# Designing a nanobody against virulence-associated protein E

The target was virulence-associated protein E from Lachnospiraceae, possibly a single domain of it.

Target sequence: MPEDTKAGMIQAFLDSHPGDTVCSKQLYKEALNHAFDEPKQWEIREINEIMNQCVTGWNYFSNPRMFAGYGRQKGWERENARTEPATDSGNGTEKIP

Starting nanobody, numbered sequentially along the chain: QVQLVETGGGLVQAGGSLRLSCVASGGTDSIIVVGWFRQAPGKERDFVAGINWRYGNAYYQDSVKGRFTISRDNAKNTVYLQMNSLKPEDTAVYYCKAAVAEDEDTGGLSNVWGRGTLVTVSS

This is the structural model for those sequences.
Amino acid sequence: MPEDTKAGMIQAFLDSHPGDTVCSKQLYKEALNHAFDEPKQWEIREINEIMNQCVTGWNYFSNPRMFAGYGRQKGWERENARTEPATDSGNGTEKIP
Amino acid sequence: QVQLVETGGGLVQAGGSLRLSCVASGGTDSIIVVGWFRQAPGKERDFVAGINWRYGNAYYQDSVKGRFTISRDNAKNTVYLQMNSLKPEDTAVYYCKAAVAEDEDTGGLSNVWGRGTLVTVSS
């Protein structure tokens, strides 16, 4: 399924992503392989739906933060991205509300 | 600050192969993606293939899948395009392009182009 394929690509990117934050422009260009294109609004909404419905362990933030290459963006941060330097083994929170 | 130089173009008979190189210099840690584009006479520049600089995943326009392979050697700051089973319609100037994160403080993204290398495929 195309949505399942996009969700798989995004999940693979997130699993290997070294940082604690991502934004939808970054996911469009780097996870979905559209680095030389600009996303349309519906493509951004599709990424947002995937992050909300298919991805766990990341929390949305609405106060924009700086993303190198993408400017100030709303996005998601790792659920356990507080100040703990140790392992980030999420507890496997299963379903979204 | 990122600069790209393409090499490897030339004249080849249909069915033959060529390997293009794109050598990056200056600020290469800021490169996100490198791609190849081509422009035939009188036509627009068209995407051919791209590779994520950091993660290595590659992607292709449908017309070249199975014939062209993009790869990288980050120790040499180089991206390659291996072109096999070349056809006369592959004749074009081939350009390397990089998507580059500008100064981290500004957060912008810019594109850098190489000068191009001519590929001619004769029948």

All structures and outcomes here were computed, and none has been checked by experiment.

## Design 1: Y55N/T106S

Y55N/T106S presumably made the binder superior to the starting nanobody, and this became the working design. In CDR2, Tyr55 had packed against the target's Phe13, which Asn55 only grazed. In CDR3, Ser106 gave up threonine's faint contacts. The binder's Asn57 and Gly107 each lost a hydrogen bond too, so the contacts did not explain the gain.

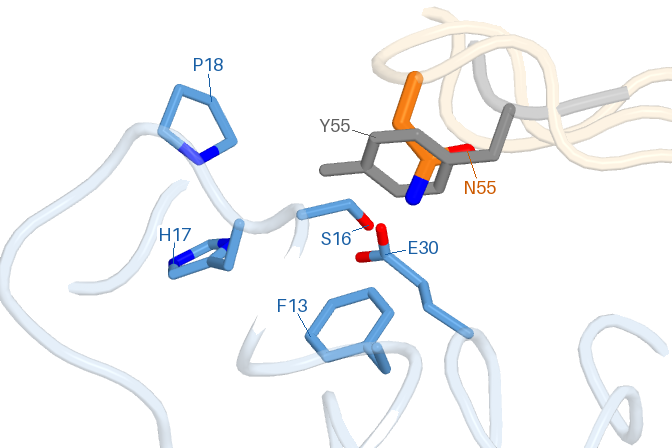
Y55N near the target's Phe13, Ser16 and His17, with the old side chain gray, the new one orange and target residues blue. The close-ups each come from a single predicted structure, whose polar contacts are dashed; a bond that most other predictions lack is treated as absent in the text.

## Design 2: R54L/K97S

Carrying R54L/K97S, the binder was predicted to interact far more weakly than the working design, with no reliable pose. Arg54 in CDR2 had formed a salt bridge with the target's Glu30 and a hydrogen bond to its Ala68 backbone, neither possible for leucine's side chain. Serine was probably too short to replace CDR3's Lys97 against the target's Phe36.

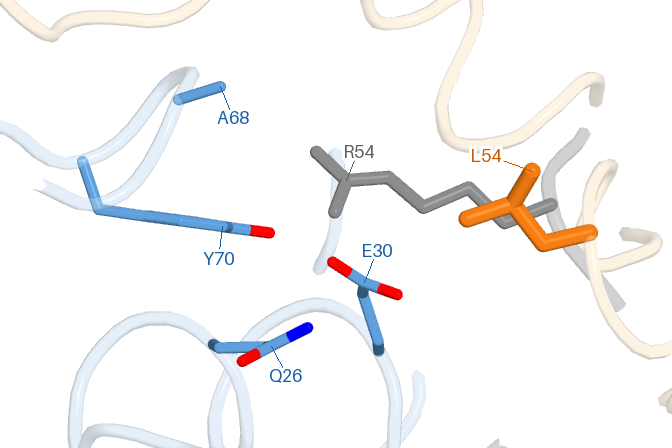
R54L beside the target's Gln26, Glu30, Ala68 and Tyr70.

## Design 3: A99Y/A101N

Judged against the working design, the A99Y/A101N variant's modelled hold was far looser, and its placement uncertain. In CDR3, Ala99 had rested on the target's Phe36, while Ala101 brushed its Ala68 and Gly69. Either larger side chain may have crowded the interface.

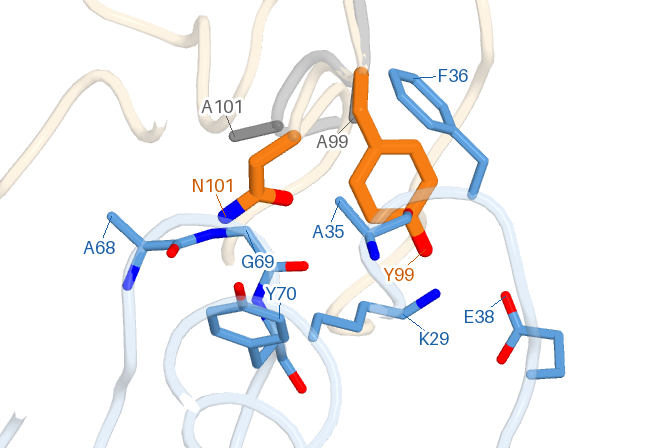
A99Y/A101N laid onto the earlier pose, near the target's Phe36, Ala68 and Gly69.

## Design 4: V33A/D103M

The V33A/D103M variant showed improved predicted binding and became the working design. In CDR1, Val33 had touched the target's Ala35 and Phe36. Ala33 kept only Phe36, which now also met the binder's framework residue Phe47. Trimming valine perhaps let the target's ring settle in, although D103M, which made no steady contact, could also have contributed.

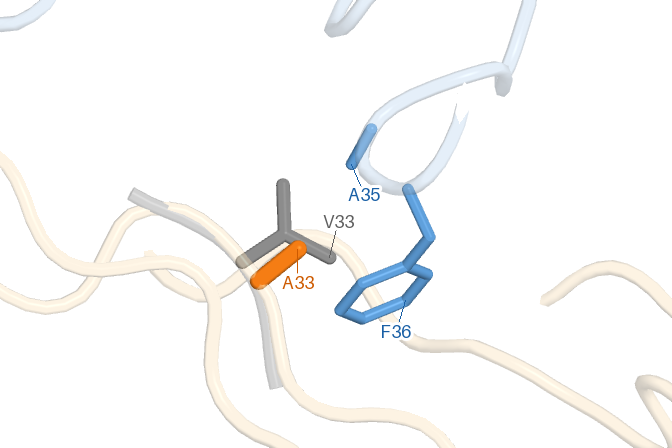
V33A beside the target's Ala35 and Phe36.

## Design 5: R54K/A98F

For target binding, R54K/A98F presumably left the binder inferior to the working design. Lysine kept the positive charge but lost the salt bridge to the target's Glu30, suggesting that arginine's reach and forked tip mattered. CDR3's Phe98, like alanine before it, only skimmed the target's Phe36, and the binder's Phe47 lost that contact.

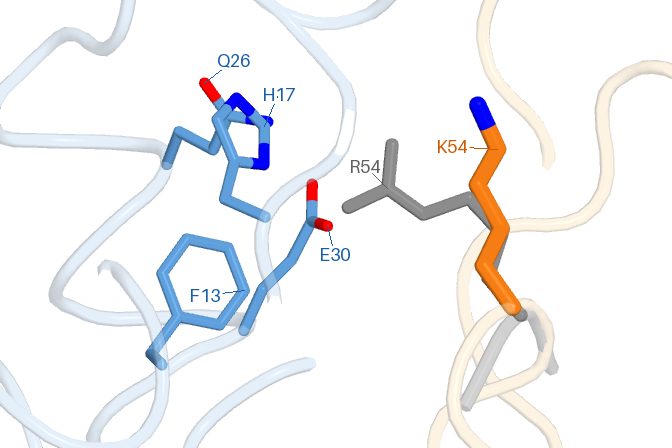
R54K near the target's Phe13, His17 and Glu30.

## Design 6: M103D/L109T

With M103D/L109T, the computed interaction roughly matched the working design's, and neither substitution was kept. Position 103 still made no steady contact. CDR3's Leu109 had packed on the target's Lys29 and Gly69, with a backbone hydrogen bond to the latter. Thr109 lost Gly69 but hydrogen-bonded to Lys29 and Glu38, apparently an even trade once other contacts had rearranged.

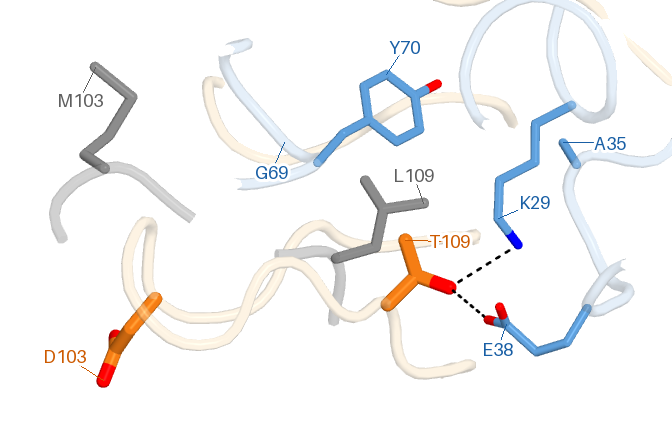
M103D/L109T with the target's Lys29, Glu38 and Gly69.

## Design 7: G35E/Y59F

Beside the working design, G35E/Y59F had a much looser predicted grip and no trustworthy pose. CDR1's Gly35 had lain at the edge of the target's Phe36, where a charged glutamate might fit poorly. CDR2's Tyr59 had packed on the target's Asn33, and phenylalanine removed only its hydroxyl.

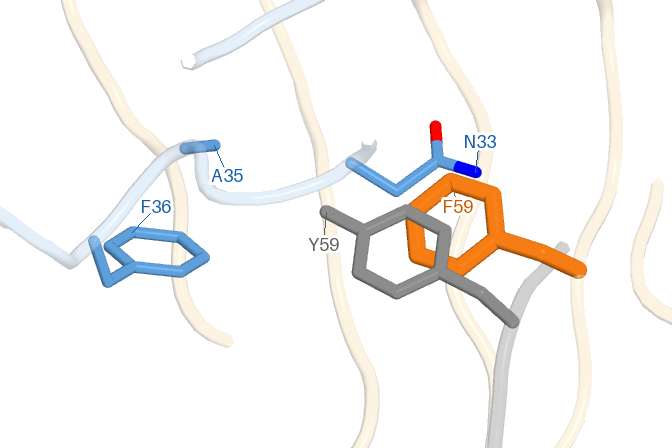
Y59F near the target's Asn33, Ala35 and Phe36.

## Design 8: Y59G/G107L

The Y59G/G107L variant showed sharply reduced binding in the model. Glycine removed Tyr59's packing on the target's Asn33, while CDR3's Leu107 only grazed the target's Lys25 and Tyr70. The binder's Glu102 gained a backbone hydrogen bond, but its Arg54 salt bridge and Phe47 packing both disappeared, probably a greater loss.

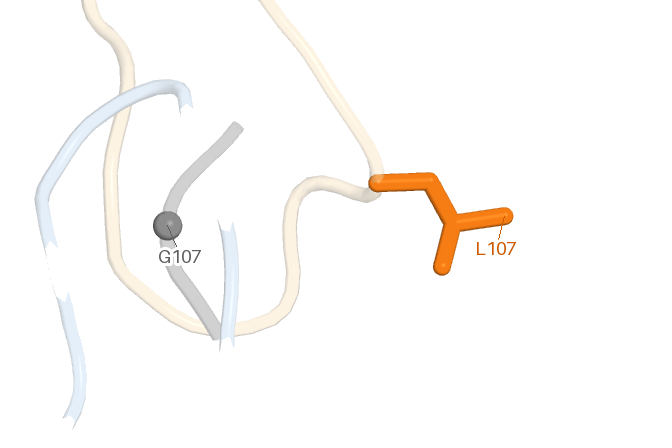
G107L with the old binder laid onto the new pose and no target residue close enough to draw.

## Design 9: Y59I/A98Y

Y59I/A98Y presumably made a far poorer binder than the working design. Ile59 still packed on the target's Asn33, but Tyr98 made no steady contact, and the binder's Phe47 left the target's Phe36 despite new contacts elsewhere. Both aromatic replacements of Ala98 accompanied that loss, hinting that bulk there disturbed the surface around Phe36.

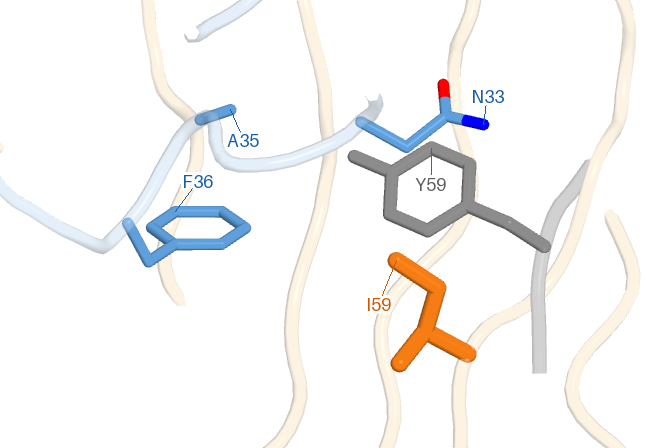
Y59I beside the target's Asn33, Ala35 and Phe36.

## Design 10: I32A/Y59H

Bearing I32A/Y59H, the binder was expected to engage much more weakly than the working design, and no convincing pose emerged. CDR1's Ile32 had packed against the target's Glu30 and Tyr70, which alanine might not reach. Histidine offered the target's Asn33 a smaller ring than Tyr59 had.

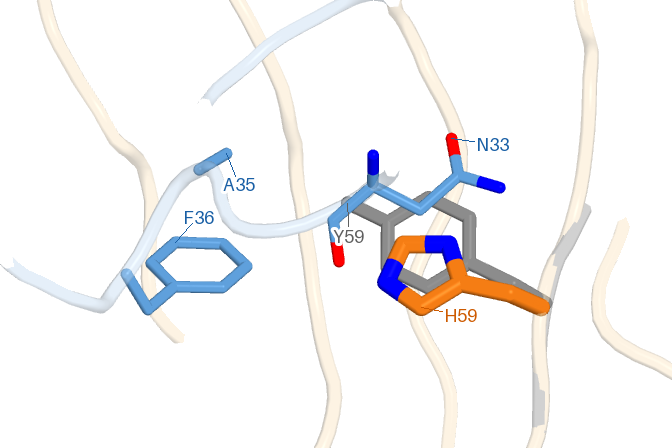
Y59H laid onto the earlier pose, near the target's Asn33 and Phe36.

## Design 11: I32T/G35A

Relative to the working design, I32T/G35A held on far more loosely in the prediction, with no dependable placement. Threonine kept isoleucine's branching but offered less nonpolar surface to the target's Glu30 and Tyr70. Alanine added a methyl group near the target's Phe36, where space may have been tight.

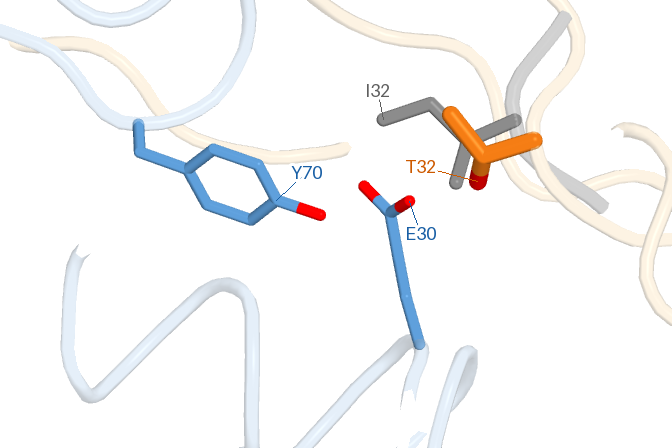
I32T beside the target's Glu30 and Tyr70.

## Design 12: G35A/N52D

The G35A/N52D variant displayed greatly reduced predicted binding and could not be placed reliably. CDR2's Asn52 had lightly touched the target's Glu30, so aspartate likely brought two negative charges together. G35A was present again, however, so repulsion could not be singled out.

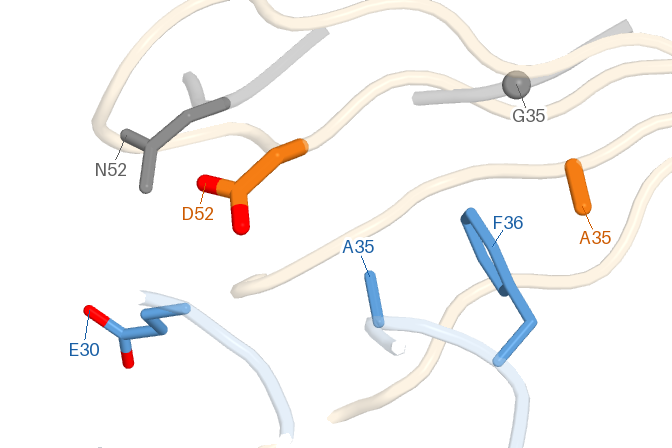
G35A/N52D with the target's Glu30, Ala35 and Phe36.

## Design 13: G35F/A101L

As a binder, G35F/A101L was presumably much inferior to the working design, and its pose remained unresolved. Both substitutions put bulk where small residues had just reached the target, Gly35 at Phe36 and Ala101 at the Ala68–Gly69 loop. Crowding at either site was plausible.

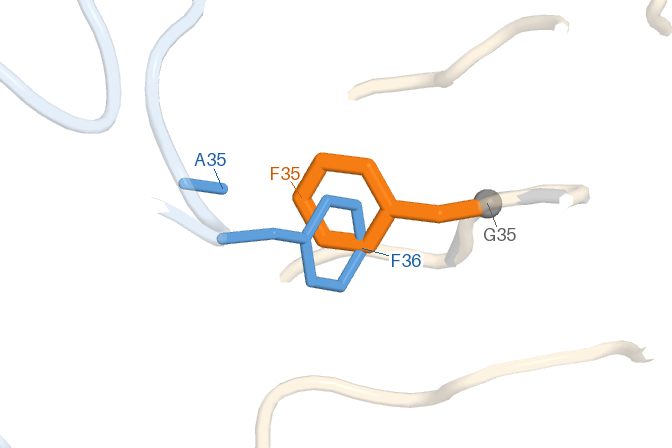
G35F laid onto the earlier pose, near the target's Ala35 and Phe36.

## Design 14: A101G/G107N

Carrying A101G/G107N, the binder formed a modelled interaction about as strong as the working design's, which stayed in place. Gly101 still brushed the target's Gly69, while Asn107 lost glycine's light touch on Gly71. The pose shifted, and the binder's Leu109 let go of Gly69. New contacts from its Arg54 and Ala99 may have compensated.

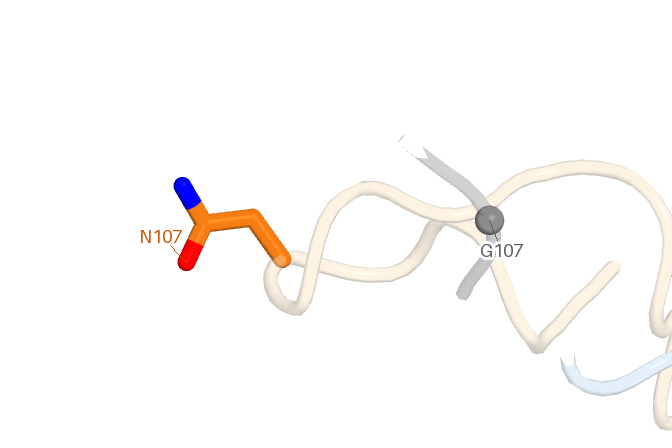
G107N with the old binder laid onto the new pose and no target residue near enough to show.

## Design 15: I32N/L109V

Compared with the working design's, the I32N/L109V variant's computed hold was far looser, without a credible pose. Polar asparagine replaced Ile32's nonpolar packing against the target's Glu30 and Tyr70, and valine shortened the side chain facing its Lys29. Since similarly sized threonine had been tolerated at 109, I32N was the likelier cause.

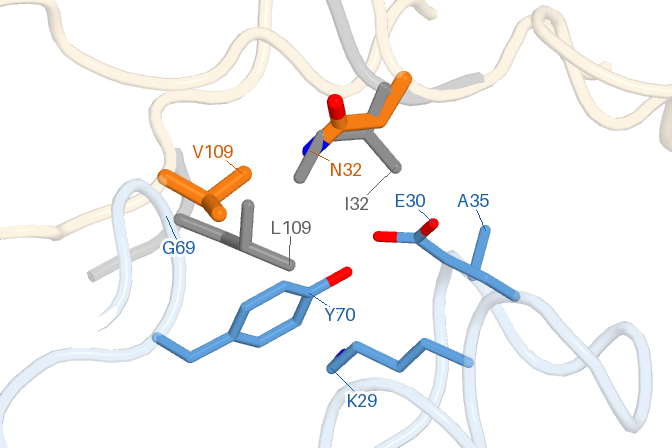
I32N/L109V with the target's Lys29, Glu30, Gly69 and Tyr70.

## Design 16: K97L/D105T

The K97L/D105T variant showed reduced predicted binding. Leu97 packed on the target's Phe36 as lysine had, and CDR3's Thr105 gained a faint contact with its Met66. These contacts did not explain the decline, though lysine's charge may have suited the aromatic ring.

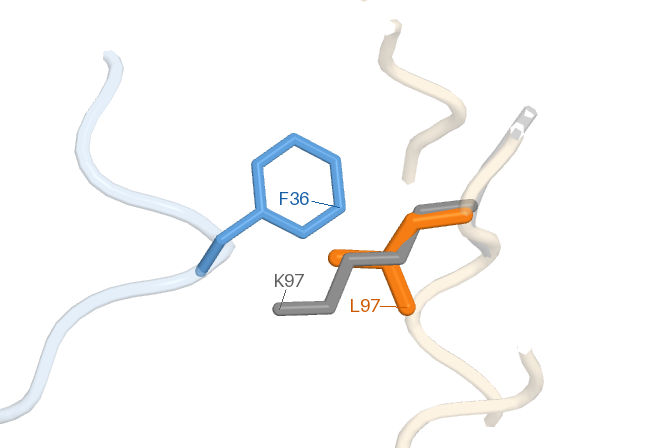
K97L beside the target's Phe36.

## Design 17: M103G/G108E

M103G/G108E presumably yielded a binder superior to the working design, and both substitutions were carried forward. Gly103 now grazed the target's Ala68, and Glu108, like the glycine it replaced, only brushed Gly69 and Tyr70. Nearby, the binder's Ala101 packed on Ala68 and its Ser106 gained hydrogen bonds to the Gly69 backbone. The pair seemed to act indirectly, by reshaping CDR3.

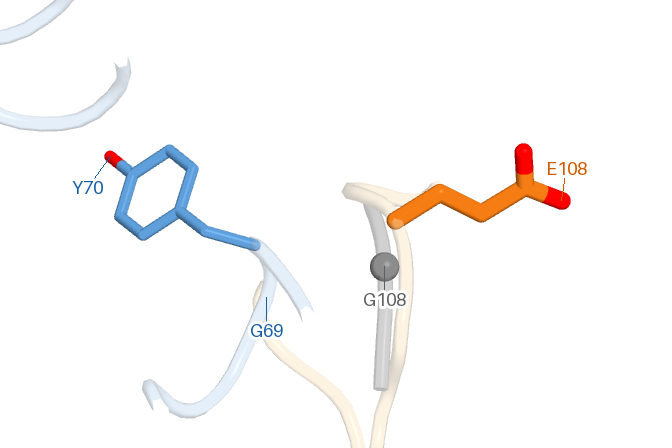
G108E beside the target's Gly69 and Tyr70.

## Design 18: G35T/R54Y

With G35T/R54Y, the predicted interaction was far weaker than the new working design's, and no pose was convincing. Arg54 had packed on the target's Phe13 and Pro18 while pairing with Glu30, a salt bridge tyrosine could not make. Threonine again put a side chain at position 35, near the target's Phe36.

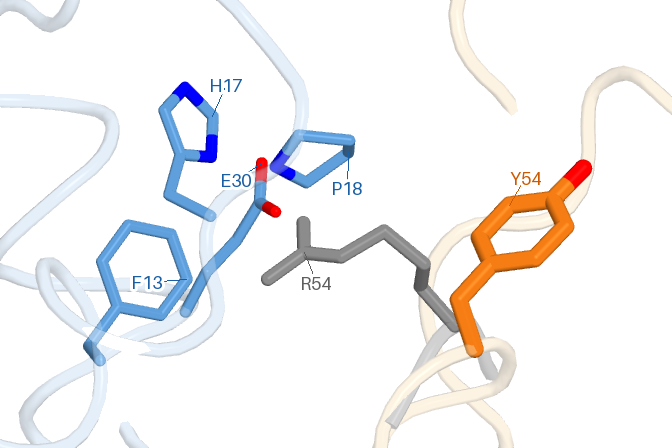
R54Y laid onto the earlier pose, near the target's Phe13, Pro18 and Glu30.

## What the target wants from a binder

Design 17 was the best overall, with a confidently modelled interface and far better predicted binding than the start. Its net substitutions were V33A/Y55N/D103G/T106S/G108E.

Final sequence: QVQLVETGGGLVQAGGSLRLSCVASGGTDSIIAVGWFRQAPGKERDFVAGINWRNGNAYYQDSVKGRFTISRDNAKNTVYLQMNSLKPEDTAVYYCKAAVAEGEDSGELSNVWGRGTLVTVSS

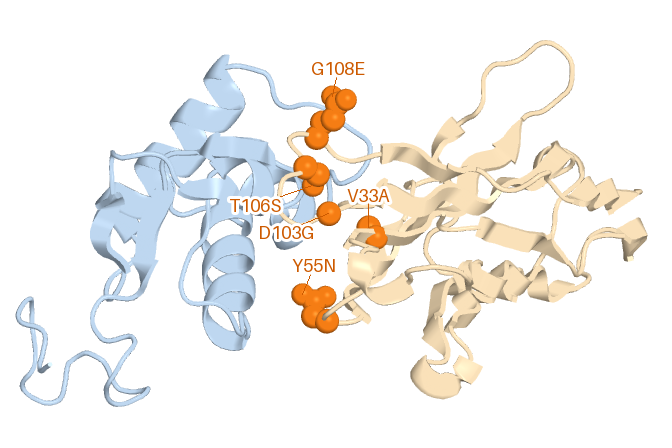
The final complex, with the target pale blue, the binder pale orange and side chains differing from the start as orange spheres.

The predictions favored a snug seat for the target's Phe36, built from the binder's small Ala33 and Ala99, aromatic Phe37 and Phe47, and long Lys97. At the target's Glu30, they favored arginine at 54 for the salt bridge, nonpolar isoleucine at 32 and neutral asparagine at 52. They also preferred the binder's Tyr59 against the target's Asn33. Along the target's Ala68–Gly71 stretch, they favored a small residue at 101 and backbone hydrogen bonds from Ser106 and Leu109, though threonine was tolerated at 109.

Substitutions always came in pairs, so individual effects remained inferences. Even so, the predictions argued against any side chain at the binder's position 35, added bulk at 98, 99 or 101, a negative charge at 52, and replacing Ile32, Arg54, Tyr59 or Lys97.